# Substitutions in an antibody Fv against LSm5

The target was U6 snRNA-associated Sm-like protein LSm5.

Target sequence: MEGSLLPLELVDKCIGSRIHIIMKSSDKEIVGTLLGFDDFVNVVLEDVTEFEMTPEGRRITKLDEILLNGNNIAMLIPGGEGPEV

Starting Fv, numbered sequentially along each chain: VH: EVQLVESGGGLVQPGGSLRLSCAASGFSISSRGMNWVRQAPGKGLEWVGEIKNKAGGYTTHYAESVKGRFTISRDDSKNSLYLQMNSLKTEDTAVYYCARLGSGYYGGIRIRNLDSPWGQGTTVTVSS VL: DIVMTQTPLSLSVTPGQPASISCKSSQSLVDSDGDIYLNWVLQKPGQSPQRLIYEASKRASGVPDRFSGSGSGTDFTLKISRVEAEDVGVYYCMQDLYGITFGQGTKLEIK

Folding the sequences together gives this model.
Amino acid sequence: MEGSLLPLELVDKCIGSRIHIIMKSSDKEIVGTLLGFDDFVNVVLEDVTEFEMTPEGRRITKLDEILLNGNNIAMLIPGGEGPEV
Amino acid sequence: EVQLVESGGGLVQPGGSLRLSCAASGFSISSRGMNWVRQAPGKGLEWVGEIKNKAGGYTTHYAESVKGRFTISRDDSKNSLYLQMNSLKTEDTAVYYCARLGSGYYGGIRIRNLDSPWGQGTTVTVSS
Amino acid sequence: DIVMTQTPLSLSVTPGQPASISCKSSQSLVDSDGDIYLNWVLQKPGQSPQRLIYEASKRASGVPDRFSGSGSGTDFTLKISRVEAEDVGVYYCMQDLYGITFGQGTKLEIK
């Protein structure tokens, strides 16, 4: 344990910060402020913007607060800027 | 961005009433307990009361100094919090803030009290 | 109910020097899971309050690392390693385990 950073410690450092989440399906990305998480990296976000790639182009959805299942998360990126338009 | 905006303050005579409003944006109050806090001129912060979220039965609690005179309510569909102040006294003169204070849970996950925004407040003056 | 007592109530500090503020609660602010319910809030002149520290020792987003919190149980301390002009204001400890209670506040001034 000493000398290595556990994965949950990395997520804990993001509490209160904007975070950019890449979903496993890769056609959905989520930006929000991280409020909390559990041992399975299920996460609660607020001030959320969801970016979804569809056949008709990118769809942007604003959400106040979401619970995101950790099984569907591919990547957590501190900084929270989201995809370029 | 996460924001809270208070409104409804003003000048009122002792014995009068006012209703304060608080509009939230960038987060949903539906998952949170919400609070009113006040600060009399030149004084410290004083907690006024809270209202729990739906999971907490929307129960309210008040500081002894306002119990029976003030009523806190919320409208989750409008993302708004209210403070009805009746039988106002000169000692109720203060800047009133709404705030999300305290820890909470969402889907069984503890939500931590980070950048809990405070609005700019709304001023209530009770004088003859 | 819970009483929160801050010392000192006023503090005058030369820029660049450290400052320390104590907060005592009448009851333990640690729950059965070991979580700590002590926060530090700063109100700068003419501004709304802002949270500096949560869970006794964790800095809120954007708070400089010269601010540090410590303590557990009933005794808590906020330290500023090097006071800067922008740090002036009133510092409150606040408990959120049993409702919400603020300390009396500590006014920090630059001399």
């Amino acid at each position: 344990m000493e000398g290595s950073l556990l994965p949950l410690e990395l997520v804990d450092k993001c509490i209160g910060s904007r975070i950019h989440i890449i979903m496993k399906s890769s056609d959905k990305e989520i930006v929000g402020t991280l409020l909390g998480f559990d041992d399975f990296v299920n996460v609660v976000l607020e001030d959320v913007t969801e970016f979804e790639m569809t056949p008709e182009g990118r769809r942007i959805t604003k959400l106040d607060e979401i619970l995101l299942n950790g099984n569907n998360i591919a990547m957590l990126i501190p900084g929270g800027e989201g995809p370029e338009v | 961005e996460v924001q809270l905006v208070e409104s409804g303050g003003g000048l009122v005579q002792p014995g009068g009433s006012l209703r304060l409003s608080c509009a939230a944006s960038g987060f949903s109050i539906s998952s949170r307990g919400m609070n009113w806090v006040r600060q009399a001129p030149g004084k410290g912060l004083e907690w006024v009361g809270e209202i729990k979220n739906k999971a907490g039965g929307y129960t309210t609690h008040y500081a002894e100094s306002v119990k029976g005179r003030f009523t806190i309510s919320r409208d989750d569909s409008k993302n708004s919090l209210y403070l009805q102040m009746n039988s106002l006294k000169t000692e109720d003169t203060a800047v009133y803030y709404c705030a999300r204070l305290g820890s909470g849970y969402y889907g069984g996950i503890r939500i931590r009290n980070l950048d809990s925004p405070w609005g700019q407040g709304t001023t209530v003056t009770v004088s003859s | 109910d819970i009483v929160m007592t801050q010392t000192p109530l006023s503090l005058s500090v030369t820029p660049g020097q450290p400052a320390s503020i104590s907060c005592k609660s009448s009851q333990s602010l640690v729950d059965s899971d070991g979580d700590i319910y002590l926060n530090w809030v700063l109100q700068k002149p003419g501004q709304s309050p802002q949270r500096l520290i949560y869970e006794a020792s964790k800095r809120a987003s954007g708070v400089p690392d010269r601010f540090s919190g410590s303590g557990s149980g009933t005794d808590f301390t906020l330290k500023i390693s090097r006071v800067e002009a922008e740090d002036v204001g009133v510092y409150y400890c606040m408990q959120d385990l049993y409702g919400i209670t603020f300390g009396q506040g500590t006014k920090l001034e630059i001399k």

All structures and changes in binding described here were computed predictions, not measurements.

## 1. Heavy-chain S31M

S31M replaced a CDR-H1 serine that hydrogen-bonded to target Glu65. The substitution was predicted to diminish binding, so the starting design remained the baseline. The mutant could not be placed reliably on the target. Loss of the hydroxyl bond may have contributed, but there were no dependable contacts to check this against.

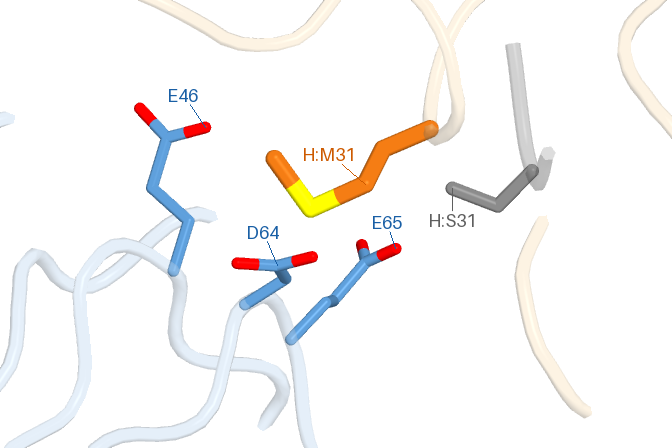
Heavy-chain S31M, with the old side chain in gray, the new one in orange, and target Glu46, Asp64 and Glu65 in blue. Here and below, any dashes link polar atoms that lie close in one sampled model; the text follows the consensus of the predictions, so the two can differ.

## 2. Heavy-chain S30R/S31M/G56E

Of the residues replaced in S30R/S31M/G56E, only Ser31 had a steady target contact, its hydrogen bond to Glu65. Together the substitutions were predicted to boost binding, and all three entered the baseline.

Heavy-chain Arg30 formed a salt bridge with target Asp64, and Met31 lay against target Leu35 and Glu65, while Glu56 in CDR-H2 found no lasting partner. Heavy-chain Val2 and Phe27 left target Glu46, and Gly26 lost its backbone hydrogen bond to target Asp47. Since S31M alone had been unfavorable, the value of the methionine probably depended on the accompanying changes.

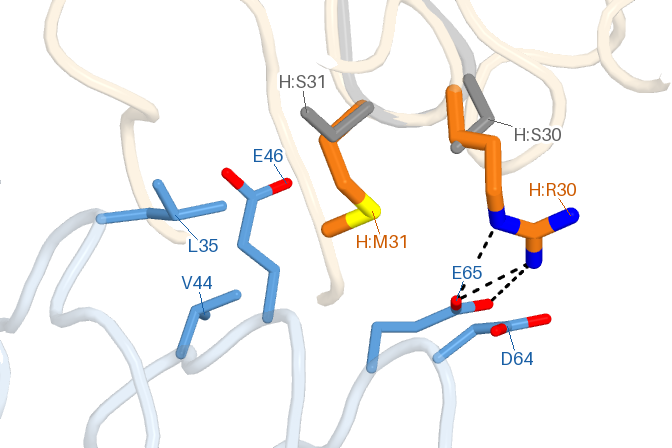
Heavy-chain S30R/S31M near target Leu35, Val44, Glu46, Asp64 and Glu65, with the old binder overlaid on the new pose.

## 3. Heavy-chain R30S

R30S restored serine in place of the arginine paired with target Asp64. Predicted binding diminished, and the reversion was dropped. Ser30 only grazed target Glu65, suggesting that a side chain this short offered little to the acidic patch.

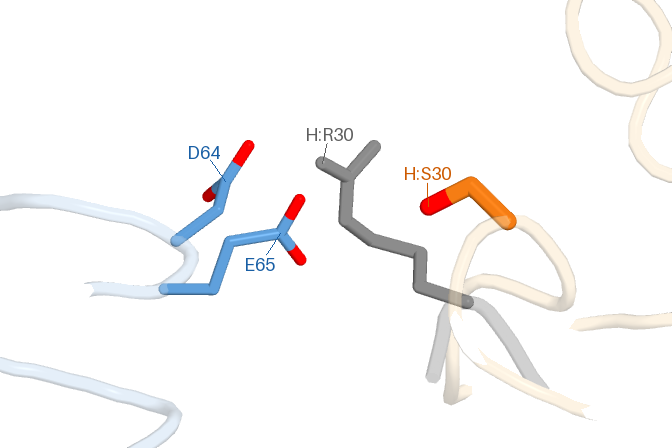
Heavy-chain R30S beside target Asp64 and Glu65.

## 4. Heavy-chain R112M

R112M changed a CDR-H3 arginine that formed a salt bridge with target Asp12, rested against Ile15 and shared a backbone hydrogen bond with Leu35. This was predicted to diminish binding greatly, and arginine stayed. No trustworthy bound arrangement emerged. Methionine kept a long nonpolar chain but had no charge, so losing the pairing with target Asp12 was a plausible cause.

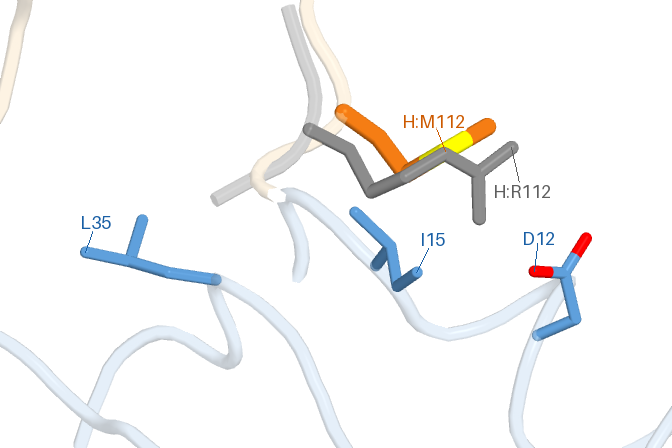
Heavy-chain R112M overlaid on the earlier pose, with target Asp12, Ile15 and Leu35.

## 5. Heavy-chain M31A

M31A shortened the side chain lying against target Leu35 and Glu65. Modelled binding diminished sharply, so Met31 was retained. Ala31 still met target Glu65 but no longer reached Leu35. In this background, the position appeared to need enough nonpolar length to reach that leucine.

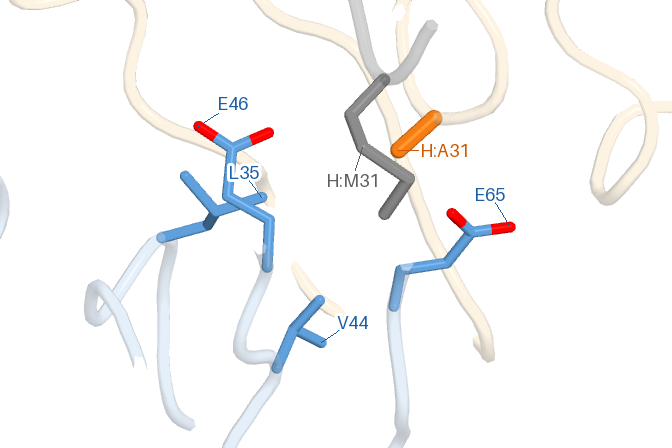
Heavy-chain M31A with target Leu35, Val44, Glu46 and Glu65.

## 6. Heavy-chain Y106L

Y106L replaced the CDR-H3 tyrosine covering target Val44, Glu65 and Leu67. Binding was predicted to stay about the same, and the baseline was kept. Leu106 contacted only target Leu67. That hydrophobic contact may have been the useful part, with the ring and hydroxyl adding little.

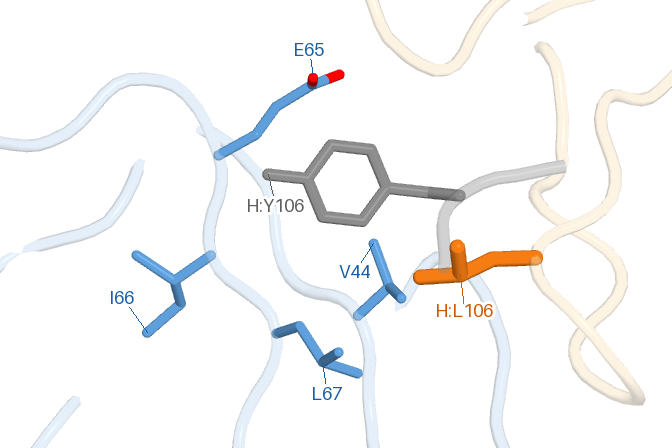
Heavy-chain Y106L with target Val44, Glu65, Ile66 and Leu67.

## 7. Heavy-chain I111V

I111V trimmed a carbon from the CDR-H3 isoleucine seated on target Leu35 and Val44. The substitution left predicted binding essentially unchanged and was not adopted. Val111 kept both partners, and heavy-chain Met31 now also reached target Val44. The smaller beta-branched side chain apparently fitted this patch about as well.

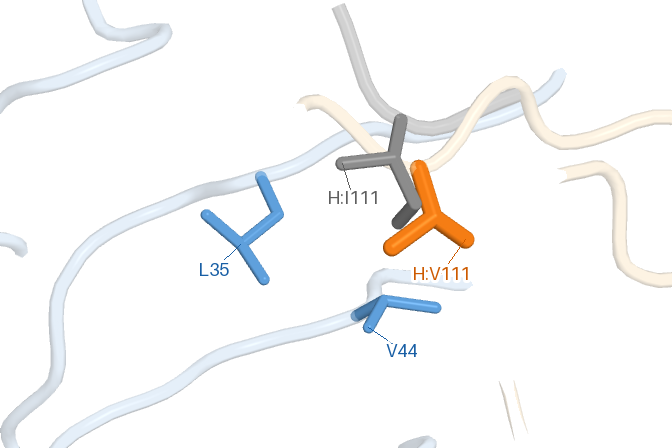
Heavy-chain I111V against target Leu35 and Val44.

## 8. Heavy-chain R30H

R30H exchanged the arginine salt-bridged to target Asp64 for histidine. The mutant was predicted to boost binding and became the baseline. His30 made no persistent target contact, so its contacts did not explain the gain. The salt bridge seemed dispensable, which made its loss an incomplete explanation for the earlier R30S result.

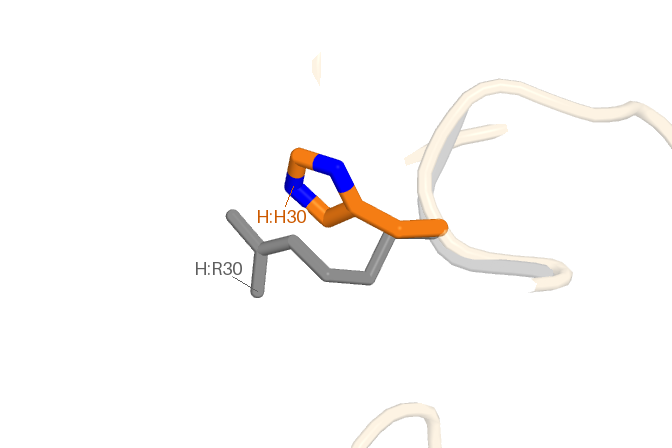
Heavy-chain R30H, with the old binder overlaid on the new pose and no target residue near enough to draw.

## 9. Heavy-chain I111L

I111L moved the branch point of the side chain resting on target Leu35 and Val44. It was predicted to diminish binding and was set aside.

Leu111 kept target Val44 but lost Leu35, as did the packing of heavy-chain Arg112, and heavy-chain Arg32 lost its salt bridge to target Glu65. Heavy-chain His30 and Met31 gained contacts with that glutamate, and Tyr106 with target Val44. Given that valine had been tolerated, beta-branching probably mattered more than size here.

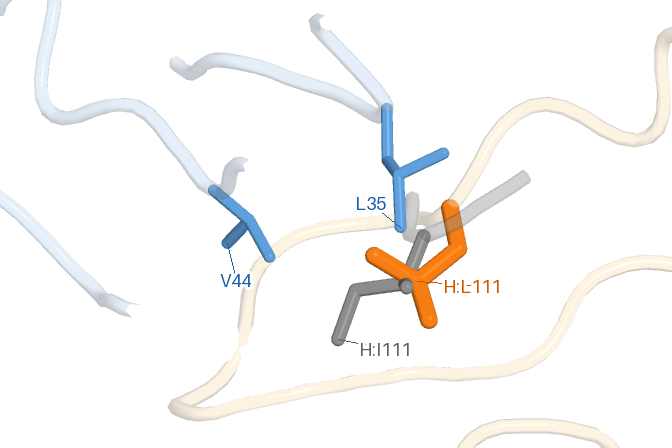
Heavy-chain I111L against target Leu35 and Val44.

## 10. Heavy-chain G26R

G26R put arginine in place of a CDR-H1 glycine that only brushed target Asp64. No appreciable change in binding was predicted, and glycine stayed. Arg26 remained just as marginal and formed no salt bridge. Simply placing a positive charge near an acidic residue did not seem to be enough.

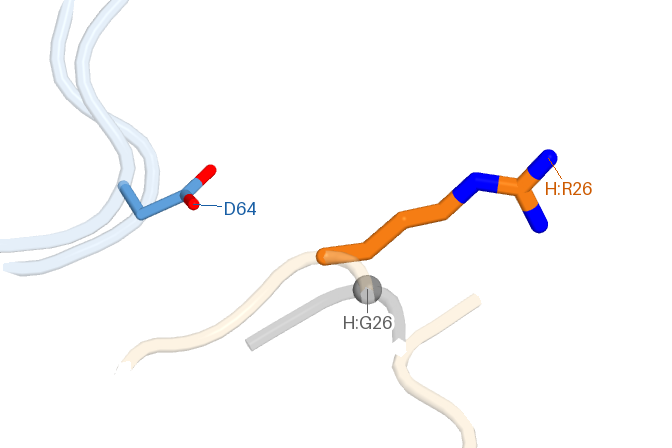
Heavy-chain G26R near target Asp64.

## 11. Heavy-chain L114K

L114K replaced a CDR-H3 leucine in contact with target Gly16 and Leu35. A boost in binding was predicted, and the substitution was carried forward.

Lys114 only skimmed target Ile15, but the Fv shifted on the target. Heavy-chain His30 gained a hydrogen bond to target Glu65, and Met31 settled against target Leu35 and Glu65. Heavy-chain Arg32 gave up its salt bridges to target Glu46 and Glu65, and Ile109 left target Asp38. The benefit may have come from this reseating, or from added positive charge near an acidic target.

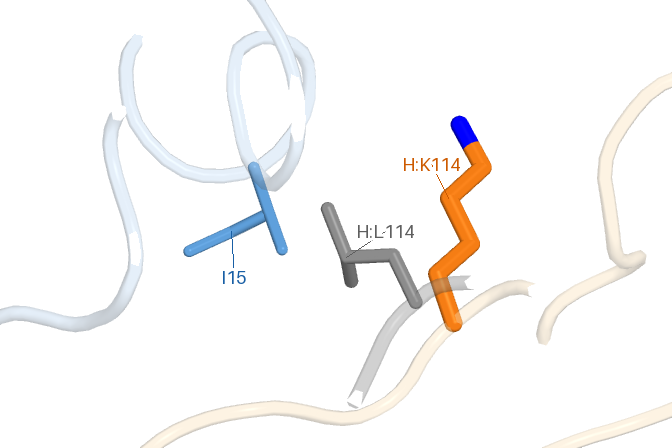
Heavy-chain L114K near target Ile15, with the old binder overlaid on the new pose.

## 12. Heavy-chain I109W/R110T/R112L

I109W/R110T/R112L altered three CDR-H3 residues. Ile109 had sat on target Gly36, Phe37, Asn42 and Val44, Arg110 had lightly touched target Leu35 through Phe37, and Arg112 had engaged target Asp12, Ile15 and Leu35. The combination was predicted to diminish binding severely and was discarded.

The mutant's position on the target was uncertain. Tryptophan's bulk or the removal of either arginine could have been responsible, and their effects could not be separated.

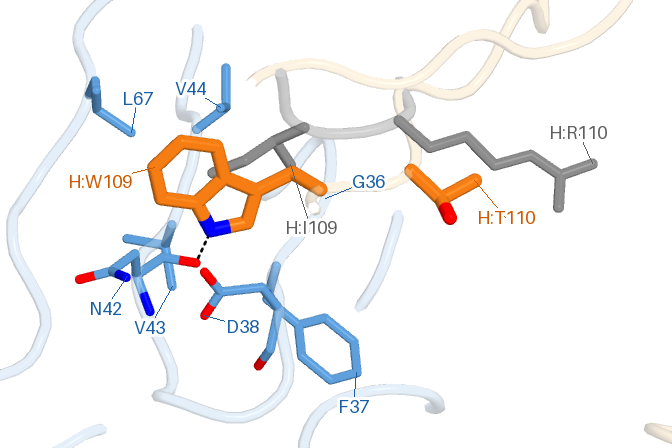
Heavy-chain I109W/R110T with target Gly36, Phe37, Asp38, Asn42, Val43, Val44 and Leu67.

## 13. Heavy-chain Y106R

Y106R introduced a charge where tyrosine lay across target Val44, Glu65 and Leu67. Computed binding diminished, leaving the baseline as it was. Arg106 formed a salt bridge with target Glu65 but lost the nonpolar contacts. Alongside the neutral result for leucine, this suggested that covering target Leu67 was worth more than an ion pair.

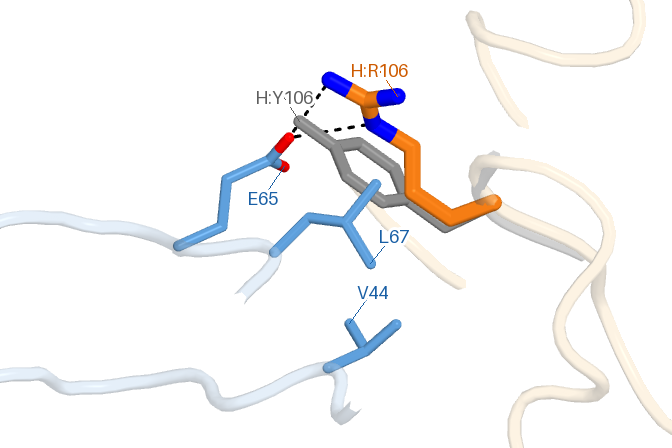
Heavy-chain Y106R with target Val44, Glu65 and Leu67.

## 14. Heavy-chain K114I

K114I replaced the lysine that scarcely reached target Ile15. The change was predicted to diminish binding, so lysine was kept.

Ile114 packed against target Ile15, heavy-chain Ile109 gained target Leu67, and light-chain Glu55 no longer sat close to the like-charged target Asp12. These seemingly helpful changes did not account for the result. With both leucine and isoleucine faring worse than lysine, charge or polarity probably suited this position better than hydrophobic contact.

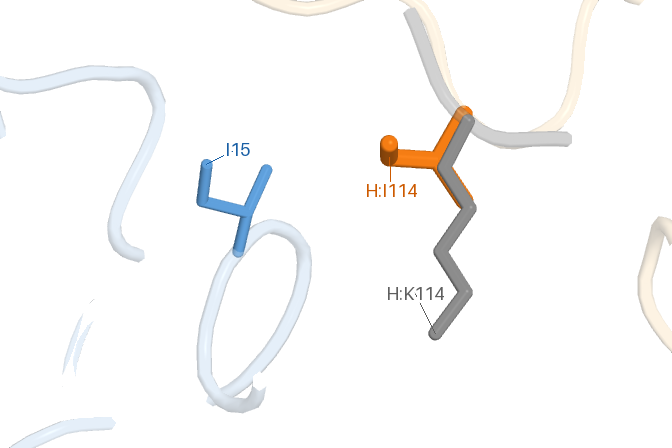
Heavy-chain K114I beside target Ile15.

## 15. Heavy-chain R110Y

R110Y changed an arginine with only glancing contacts to target Leu35, Gly36 and Phe37. Binding was predicted to diminish greatly, and the mutant was rejected.

Tyr110 touched the same residues just as lightly, while heavy-chain Tyr106 gained a hydrogen bond to target Glu65 and Ile109 reached target Leu67. The contacts left the loss unexplained. Arg110 may have supported the loop's shape or supplied longer-range attraction to the target.

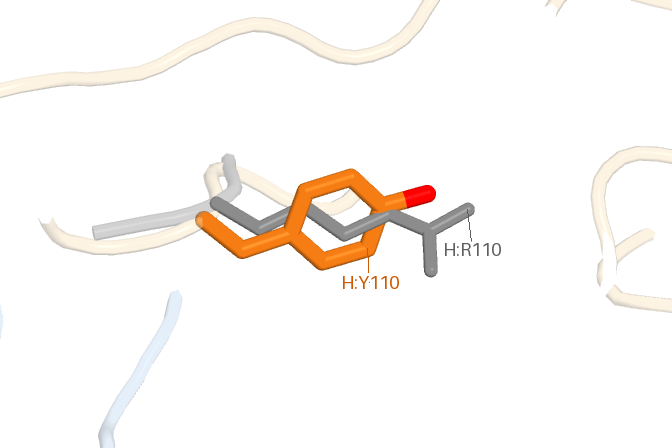
Heavy-chain R110Y, with no target residue close enough to show.

## 16. Heavy-chain R112K

R112K substituted lysine for the arginine engaging target Asp12, Ile15 and the Leu35 backbone. It diminished predicted binding and was not kept. Lys112 preserved all of these interactions, and heavy-chain Ile109 added target Leu67, so no missing contact accounted for the decline. Arginine's broad guanidinium group may have paired with the aspartate in a better geometry than lysine's amine could.

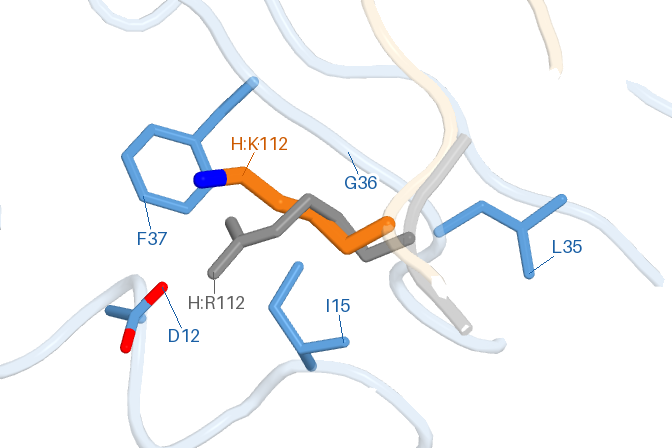
Heavy-chain R112K with target Asp12, Ile15, Leu35, Gly36 and Phe37.

## 17. Heavy-chain R112G

R112G removed the side chain that met target Asp12 and Ile15, at the residue whose backbone bonded to target Leu35. This was predicted to diminish binding steeply, and the baseline stood. Gly112 retained only the backbone hydrogen bond, although heavy-chain Arg32 regained its salt bridge to target Glu46. The lost charge and packing, perhaps with a floppier loop, likely explained why glycine cost more than lysine.

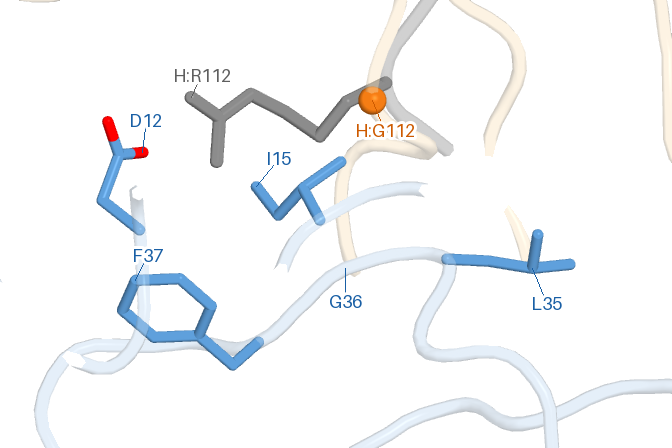
Heavy-chain R112G with target Asp12, Ile15, Leu35, Gly36 and Phe37.

## 18. Heavy-chain I109T

I109T placed threonine where isoleucine spanned target Gly36, Phe37, Asn42 and Val44. Modelled binding was greatly diminished, and isoleucine was retained. Thr109 held on to only target Phe37 and Val44. The smaller side chain probably covered the patch poorly and brought a hydroxyl into largely nonpolar surroundings.

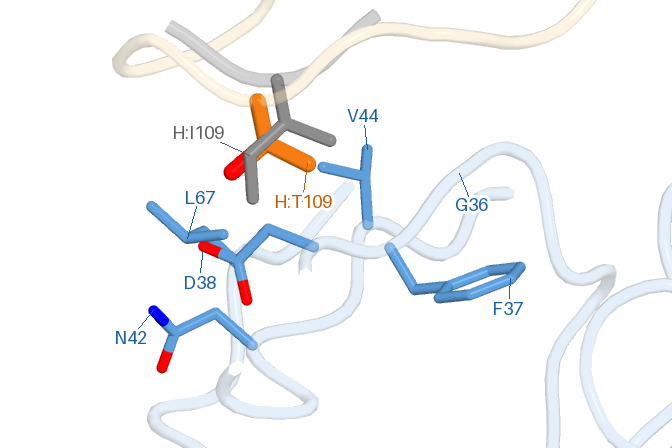
Heavy-chain I109T with target Gly36, Phe37, Asp38, Asn42, Val44 and Leu67.

## Final design

The best design was mutant 11, carrying heavy-chain S30H/S31M/G56E/L114K relative to the start. Together these substitutions were predicted to boost binding greatly, and the interface was modelled with confidence.

Final sequence: VH: EVQLVESGGGLVQPGGSLRLSCAASGFSIHMRGMNWVRQAPGKGLEWVGEIKNKAEGYTTHYAESVKGRFTISRDDSKNSLYLQMNSLKTEDTAVYYCARLGSGYYGGIRIRNKDSPWGQGTTVTVSS VL: DIVMTQTPLSLSVTPGQPASISCKSSQSLVDSDGDIYLNWVLQKPGQSPQRLIYEASKRASGVPDRFSGSGSGTDFTLKISRVEAEDVGVYYCMQDLYGITFGQGTKLEIK

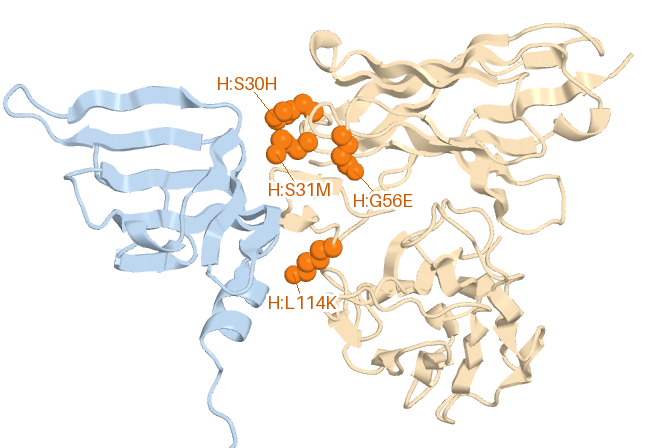
The final complex, with the target in pale blue, the binder in pale orange and side chains that differ from the start as orange spheres.

## What LSm5 wants from a binder

The predictions favored a CDR-H3 that laid hydrophobic side chains across the target strands bearing Leu35, Phe37, Val44 and Leu67. On the heavy chain, that meant isoleucine at 109, beta-branched isoleucine or valine at 111, and tyrosine or leucine at 106. Heavy-chain 112 favored arginine, which linked target Asp12, Ile15 and the Leu35 backbone. Light-chain Lys58 also paired with target Asp12, and light-chain Glu55 put a like charge nearby, but neither was varied.

Around this core, the predictions favored heavy-chain His30 and Met31 beside target Glu65 and Leu35, in a background containing Glu56, whose own effect was never isolated. They also favored heavy-chain Arg110 and Lys114, despite little direct contact with the target.

The heavy-chain changes predicted to diminish binding included arginine at 106, threonine at 109, tyrosine at 110, leucine at 111, a branched hydrophobic residue at 114, alanine at 31 and every replacement tried for Arg112. Apart from the pairing with target Asp12, salt bridges were a poor guide, and keeping the target's hydrophobic patch covered appeared to matter more.